Target, the YdaS antitoxin of the Novosphingobium YdaST toxin-antitoxin system (possibly one domain of it): MRMDHQTIITDLGGIRALARKLGHNSHTTVQAWFDRNRIPLDRWEEVLGAAKNEGSALSVSDLLPQELRDAAA

Starting binder, a 126-residue nanobody: QVQLQESGGGLVQAGGSLRLSCAASERTSKIKFMGWFRQGPGKEREFAAAIILSLGLTYYADSVKGRFTISRDNDKNTVYLQMNSLKPDDTAVYYCAASQDPYDLKPFSQDFYEYWGQGTQVTVSS

Predicted starting complex, target first:
């Protein structure tokens, strides 16, 4: 099972909306994450923070591939 | 270029403990995953433990759960493997491994890891 970061970005309002929530000057960084279907690990904390600020229940578990969710202690 | 150096191996009686260390070179800011693999006599190298450094999430092979603990230091340049309740079956060469942020997160697989140490021998006698 693959990570589906495109769906996560969409659920947080889409590329431009997420870029604004993260305080980015432009949408190009989030566009790159979307195009690759992959938010870099270094960016997970800021994405989770932005999600929490808007009342989203997004967690680290949602960003992990299923194999790593299943193996978590 | 990342270089890994293991230390802490040795001879210990069954039921004893050892702590392995793996120091990474100063160019480890891009390293996001570190783990331990082991190869016993006549066996293939197998996964033992892994940590996602930025998240602090840890994973263990079933054969070591509850006995081994992987951890990191404050600067994330060194990881440790605390091995308790050691058994003769734990006898192996233990390898430290590291990876950046690969697209396909498979920390249980040897092929996921880009950098490897030379290994340190752990021998558990009865």
């Amino acid at each position: 099972m693959r990570m589906d970061h495109q769906t996560i970005i969409t659920d947080l309002g889409g590329i431009r909306a997420l870029a604004r929530k993260l305080g980015h000057n432009s949408h190009t960084t989030v566009q790159a994450w979307f195009d690759r279907n992959r938010i870099p690990l270094d960016r997970w904390e800021e994405v989770l923070g932005a999600a929490k600020n808007e009342g989203s229940a997004l967690s680290v578990s949602d960003l992990l591939p299923q194999e790593l969710r299943d193996a978590a202690a | 270029q990342v270089q890994l150096q293991e230390s802490g191996g040795g001879l210990v009686q069954a039921g004893g403990s050892l702590r392995l260390s793996c120091a990474a070179s100063e160019r480890t800011s891009k390293i996001k995953f570190m783990g331990w693999f082991r190869q016993g006599p006549g066996k293939e190298r197998e996964f033992a433990a892994a940590i996602i450094l930025s998240l602090g999430l840890t994973y263990y092979a079933d054969s070591v759960k509850g006995r081994f603990t992987i951890s990191r230091d404050n600067d994330k340049n060194t990881v440790y493997l605390q091995m308790n309740s050691l058994k003769p079956d734990d006898t192996a060469v233990y390898y430290c491994a590291a990876s950046q942020d690969p697209y396909d997160l498979k920390p249980f697989s040897q092929d996921f890891y880009e950098y490897w140490g030379q290994g340190t021998q752990v021998t558990v006698s009865s």

Numbering is sequential along each chain, with no antibody scheme. The site combines a polar stretch of the target, Arg36 to Arg38, with a largely nonpolar surface formed by Leu41, Trp44, Pro65 and Leu68. Acidic Asp42 lies beside Leu41. The nanobody reaches this site with all three CDR loops.

Every structure and outcome here comes from a computer prediction, and none was measured in an experiment. Each step edits the nanobody and is compared with the baseline, the best design up to that point.

Step 1. What does Tyr59→Asn + Leu105→Ala + Phe108→Met do?

Result: It comes out far behind in the prediction. In the baseline, Tyr59 (CDR2) and Phe108 (CDR3) cover the target's Leu68 and Ala71, while Leu105 (CDR3) meets its Met3, Trp44 and Pro65. The variant has no reliable placement. Losing so much nonpolar surface is a plausible cause, though the edits cannot be separated.

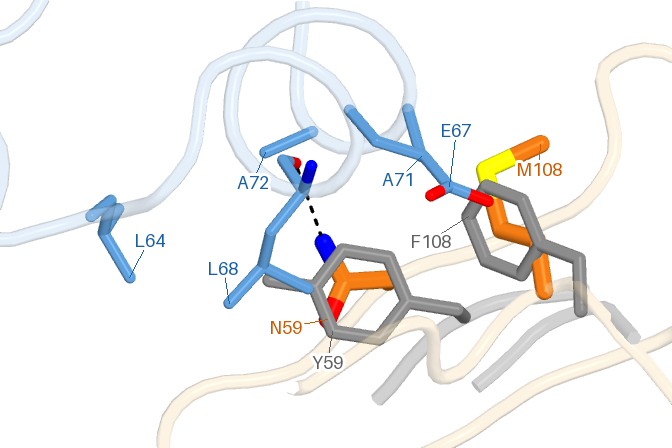
Tyr59→Asn and Phe108→Met near target Leu68 and Ala71, with old side chains gray, new ones orange and target residues blue. Here and below, any dashes link polar atoms that lie close in one sampled model; some don't hold up in repeat predictions, and the text doesn't count them.

Step 2. How does Ser54→Ala + Leu57→Ile + Tyr103→Gly + Leu105→Ile fare?

Result: The set is predicted to be very harmful, and its position on the target is uncertain. Ser54 and Leu57 in CDR2 only graze the target, but CDR3's Tyr103 lies against target Arg38 and hydrogen-bonds to the backbone of Arg36 and Asn37. Glycine removes that side chain and may loosen the loop, while isoleucine changes the shape offered to Trp44.

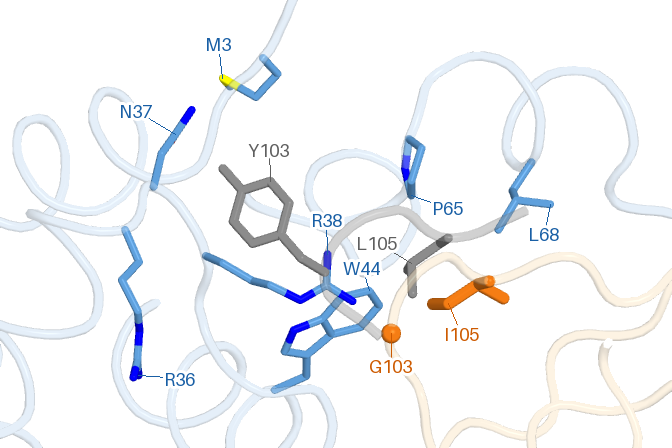
Leu105→Ile and Tyr103→Gly with target Arg36, Arg38, Trp44 and Pro65.

Step 3. What about Ile52→Thr + Leu55→Val + Leu57→His + Lys106→Ser?

Result: This falls well behind in the prediction, without a trustworthy complex. In CDR2, Ile52 rests on target Leu41 and Leu55 on Trp44, whereas Leu57 and Lys106 are peripheral. Shorter or more polar replacements probably cover this greasy surface less well.

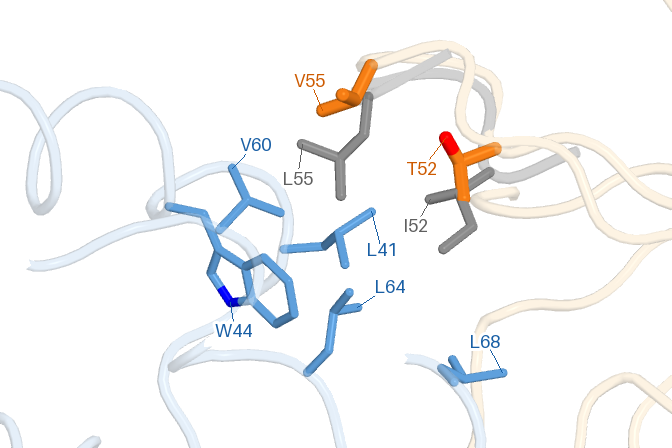
Leu55→Val and Ile52→Thr, laid onto the earlier pose, near target Leu41 and Trp44.

Step 4. What happens with Lys32→Tyr?

Result: The edit is predicted to be helpful and enters the baseline. In CDR1, lysine touches target Leu41 and forms a salt bridge with Asp42. Tyrosine gives up the charge pair and lies against both residues. A broad ring seems to be worth more here than the salt bridge.

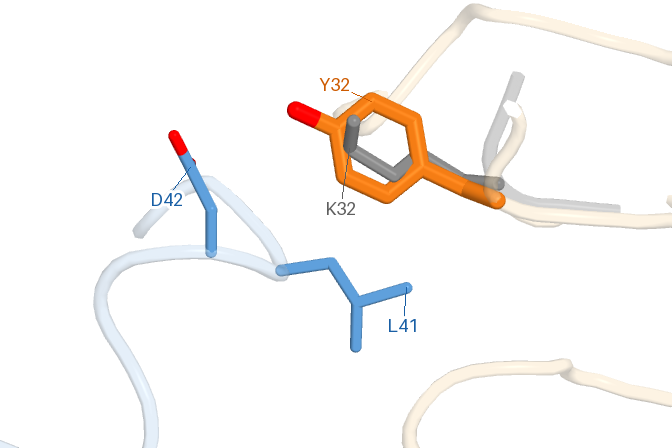
Lys32→Tyr beside target Leu41 and Asp42.

Step 5. How does Leu57→Ala + Tyr59→Gly + Tyr103→Phe + Phe108→Asp compare?

Result: It trails far behind in the prediction, and no dependable pose emerges. In this baseline Leu57 meets target Leu64, Tyr59 and Phe108 cover Leu68, and Tyr59 also hydrogen-bonds to that residue's backbone. The edits strip away much of this cover and introduce an acid near target Glu67, either of which could hurt.

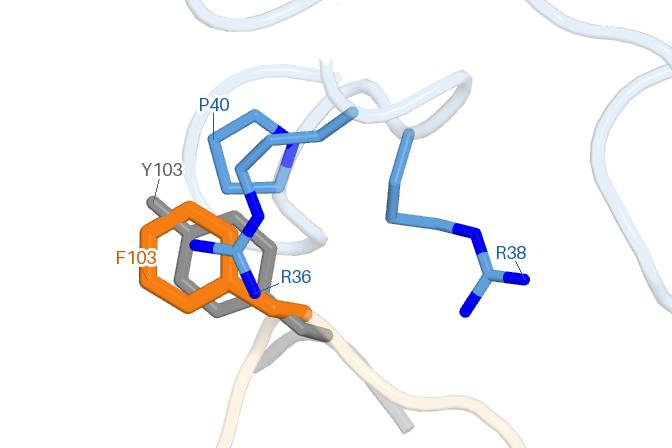
Tyr103→Phe near target Arg36, Arg38 and Pro40.

Step 6. What does Tyr103→Phe do alone?

Result: It is predicted to be harmless, with no clear gain, so tyrosine stays. Both rings lie against target Arg36, Arg38 and Pro40, and both residues hydrogen-bond to Arg38 through their own backbone. The hydroxyl appears dispensable, which points to the other edits as the trouble in step 5.

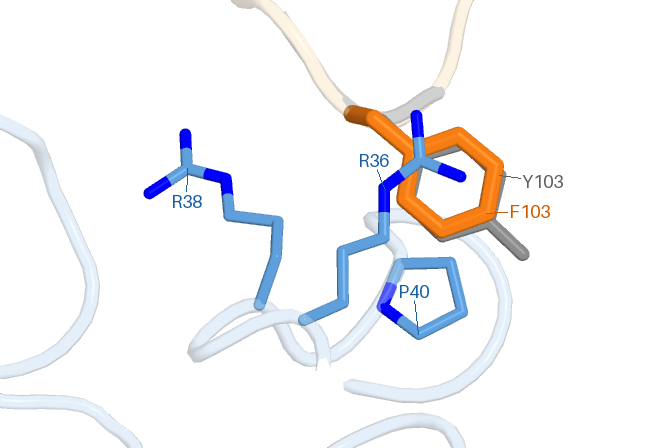
Tyr103→Phe with target Arg36, Arg38 and Pro40.

Step 7. What follows from Tyr59→Lys + Pro102→Leu + Tyr103→Glu + Leu105→Arg?

Result: The prediction puts it far behind. The nanobody docks differently: Lys59 pairs with target Asp42, Leu102 moves from Pro40 and Leu41 to Ser61 and Leu64, and Glu103 makes little contact. Arg105 leaves Trp44 and Pro65 and ends up near the like-charged Lys52 of the target. The new polar bonds apparently cannot replace the original fit.

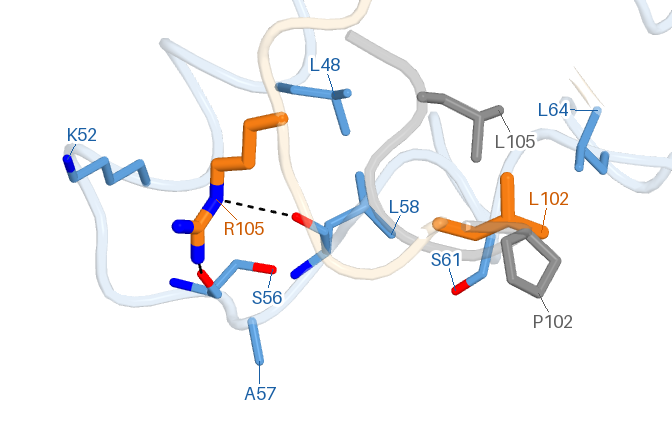
Leu105→Arg and Pro102→Leu, with the old binder laid onto the new pose, near target Leu48, Lys52, Ser61 and Leu64.

Step 8. What is the effect of Pro107→Asp?

Result: A large loss is predicted. This CDR3 proline sits against target Leu68, while aspartate finds no lasting partner. The nanobody's Tyr59 also loses its hydrogen bond to the Leu68 backbone. A charge probably suits this nonpolar spot poorly, and the disturbance reaches a neighbouring loop.

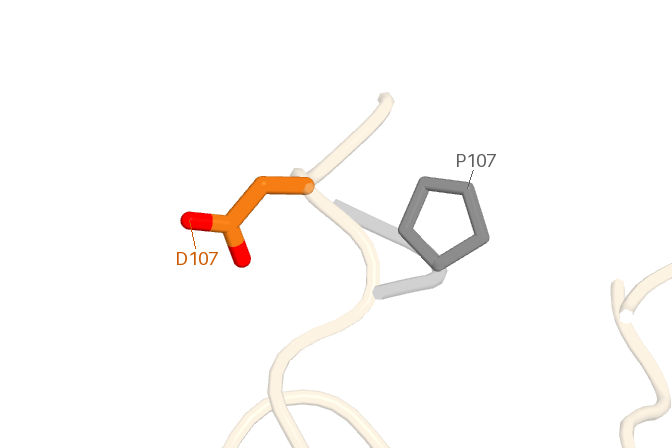
Pro107→Asp, with the old binder laid onto the new pose and no target residue near enough to draw.

Step 9. How does Leu105→Asn fare?

Result: It comes out behind in the prediction. Leucine reaches target Trp44 and Pro65, but asparagine keeps only Pro65, and the nanobody's Leu55 loses touch with target Leu41. The amide is close to leucine in size, so polarity is the likely problem.

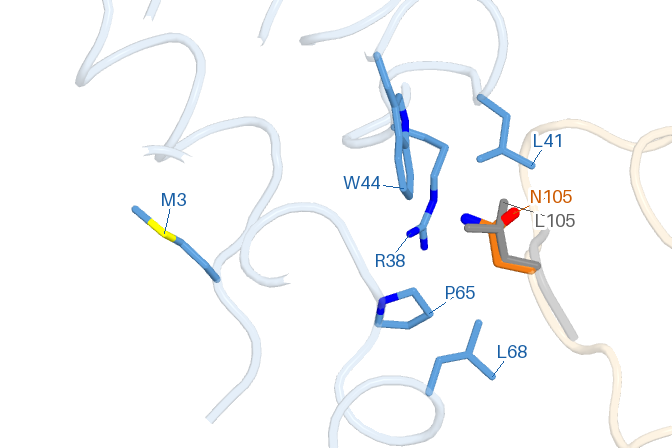
Leu105→Asn among target Leu41, Trp44, Pro65 and Leu68.

Step 10. What about Pro102→Thr + Tyr103→Asp + Leu105→Phe?

Result: Together they are predicted to be harmful. Thr102 keeps proline's backbone hydrogen bond with target Leu41 and adds contact with Asp42. Asp103 forms a salt bridge with Arg36 but loses Pro40 and the backbone bond to Arg38. Phe105 extends its reach to Leu41 and Leu68. With gains and losses mixed, the contacts do not settle the cause.

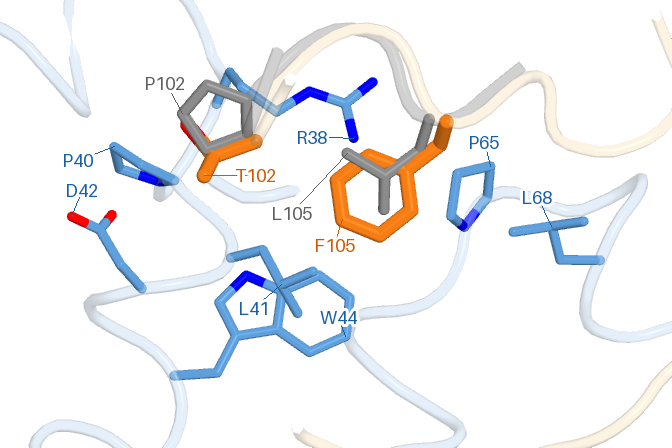
Leu105→Phe and Pro102→Thr with target Pro40, Leu41, Asp42 and Trp44.

Step 11. What does Tyr32→Arg + Ser54→Ala + Tyr103→Glu do?

Result: It lands far behind in the prediction and cannot be placed reliably. The set removes the ring lying on target Leu41 and Asp42 and the ring lying on Arg36, Arg38 and Pro40. Both replacements offer complementary charges, but these seem insufficient.

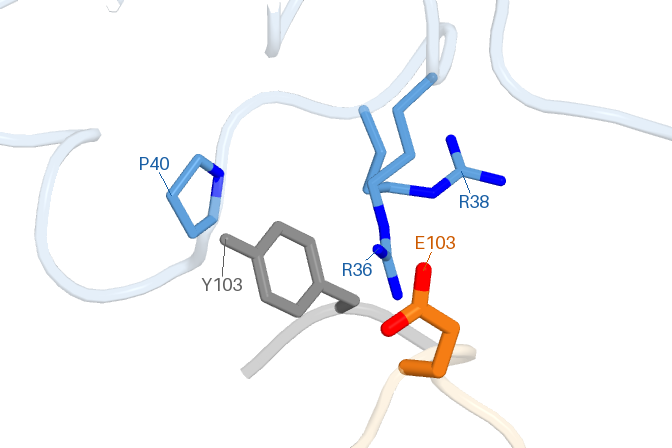
Tyr103→Glu, laid onto the earlier pose, near target Arg36, Arg38 and Pro40.

Step 12. How does Pro102→Thr + Tyr103→Asp + Lys106→Arg + Glu114→Pro compare?

Result: It comes out ahead in the prediction, and all four edits are carried forward. Thr102 again adds target Asp42 to its contacts with Pro40 and Leu41. Asp103 only brushes the residues that tyrosine covered, and CDR3 positions 106 and 114 have no persistent target contact before or after. The contacts do not explain the gain well; an effect on loop shape is possible.

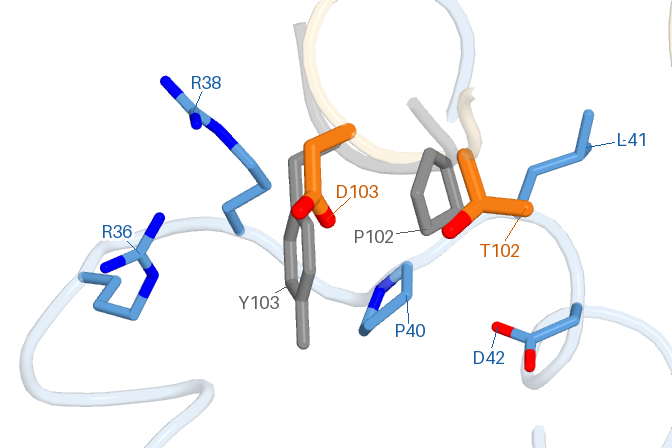
Pro102→Thr and Tyr103→Asp near target Arg36, Arg38, Pro40, Leu41 and Asp42.

Step 13. What happens with Asp103→Met + Leu105→Phe + Pro107→Ile?

Result: The set is predicted to be helpful and becomes the baseline. Met103 lies along target Arg36 and Pro40 and restores the backbone bond to Arg38. Phe105 keeps Trp44 and Pro65 and adds Met3, Leu41 and Leu68. Ile107 takes over proline's contact with Leu68. Fuller nonpolar cover probably outweighs the nanobody's Phe108 losing contact with target Ala71.

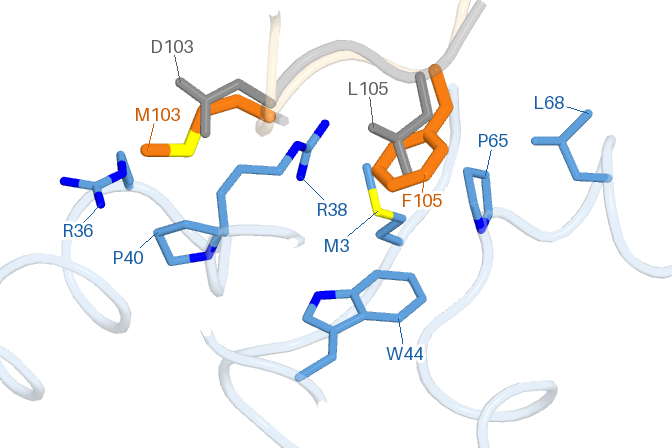
Leu105→Phe and Asp103→Met with target Met3, Arg36, Pro40, Trp44 and Leu68.

Step 14. What is the effect of Phe105→Leu?

Result: The edit is predicted to be harmful, so phenylalanine stays. Leucine still meets target Trp44, Pro65 and Leu68 but no longer reaches Met3 or Leu41. This isolates a benefit of the larger ring in the current baseline, although step 10 shows that it does not help in every combination enough to win.

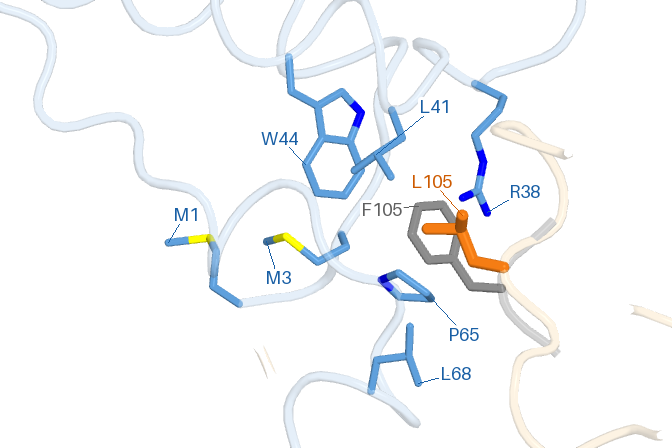
Phe105→Leu among target Met3, Leu41, Trp44, Pro65 and Leu68.

Step 15. How does Tyr32→Phe + Leu57→Pro + Thr102→Ile + Phe105→Lys fare?

Result: It drops far behind in the prediction. The pose shifts: Phe32 and Pro57 keep their predecessors' partners, but Ile102 loses its hold, Lys105 merely skims target Leu68, and Met103 slips off target Arg36 and Pro40. Putting a charge on the nonpolar patch is a likely contributor, though it is not tested alone.

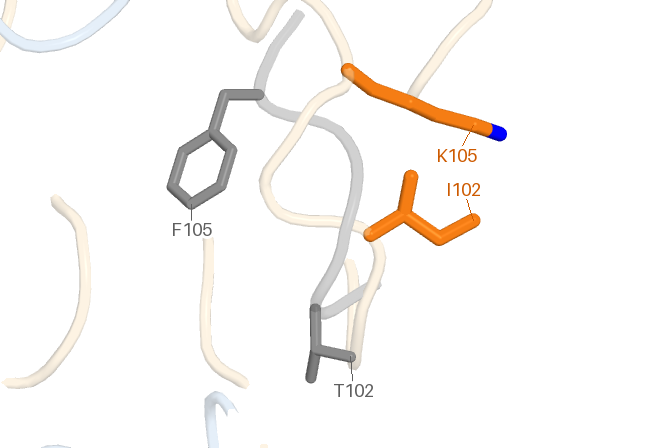
Phe105→Lys and Thr102→Ile, with the old binder laid onto the new pose and no target residue close enough to show.

Step 16. What about Thr58→Glu + Thr102→Asp + Ile107→Met?

Result: This comes out behind in the prediction. Glu58 in CDR2 makes only faint contact with target Ala71, and Met107 keeps Leu68. Asp102 retains the backbone bond with target Leu41 but loses threonine's snug fit, perhaps because it brings an acid near Asp42. New bonds from the nanobody's Lys30 and Tyr32 to Asp42 do not make up the difference.

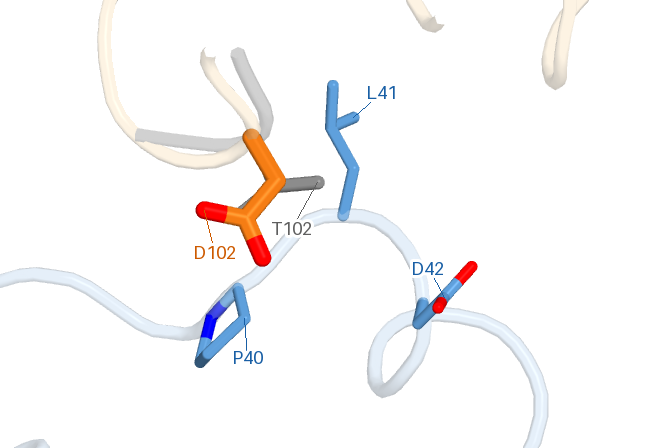
Thr102→Asp beside target Pro40, Leu41 and Asp42.

Step 17. What does Thr102→Tyr do?

Result: The prediction finds it harmful, and threonine stays. Tyrosine keeps target Pro40 and the backbone bond with Leu41, but no longer nestles against Leu41 and Asp42. The ring may be too bulky to sit where threonine does.

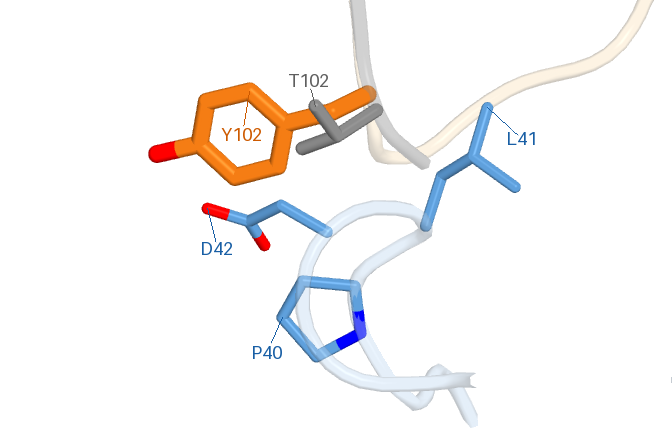
Thr102→Tyr beside target Pro40, Leu41 and Asp42.

The best design is the one from step 13, with a confidently modelled interface and a predicted standing far ahead of the start. It carries Lys32→Tyr + Pro102→Thr + Tyr103→Met + Leu105→Phe + Lys106→Arg + Pro107→Ile + Glu114→Pro.

Final sequence: QVQLQESGGGLVQAGGSLRLSCAASERTSKIYFMGWFRQGPGKEREFAAAIILSLGLTYYADSVKGRFTISRDNDKNTVYLQMNSLKPDDTAVYYCAASQDTMDFRIFSQDFYPYWGQGTQVTVSS

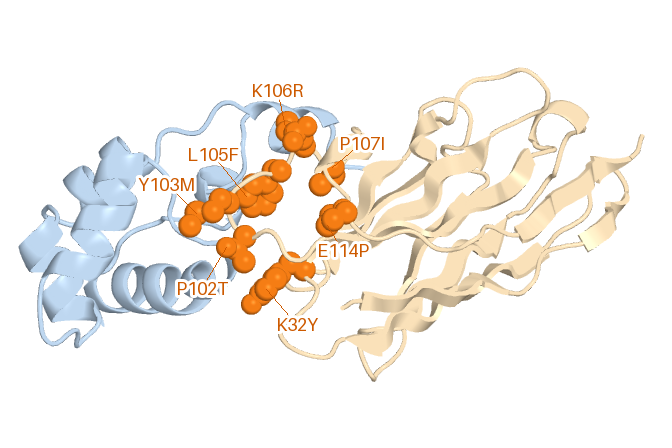
The final complex, with the target pale blue, the binder pale orange and side chains that differ from the start as orange spheres.

For this target, the predictions favor broad nonpolar cover of Leu41, Trp44, Pro65 and Leu68. On the binder, that means a large hydrophobic side chain at 105, with phenylalanine the best tried, a nonpolar residue at 107, and tyrosine at 32 over target Leu41 and Asp42. Position 102 suits a compact residue such as threonine, with its backbone bonded to target Leu41. Position 103 is more tolerant: methionine or an aromatic ring can lie along target Arg36 and Pro40 while the backbone bonds to Arg38. The binder's Leu55, Leu57, Tyr59 and Phe108 complete the cover and appear worth keeping, though they are only ever changed in groups.

The predictions disfavor polar or charged side chains at 105, an acid at 107, a bulky ring at 102, and trading nonpolar cover for possible salt bridges.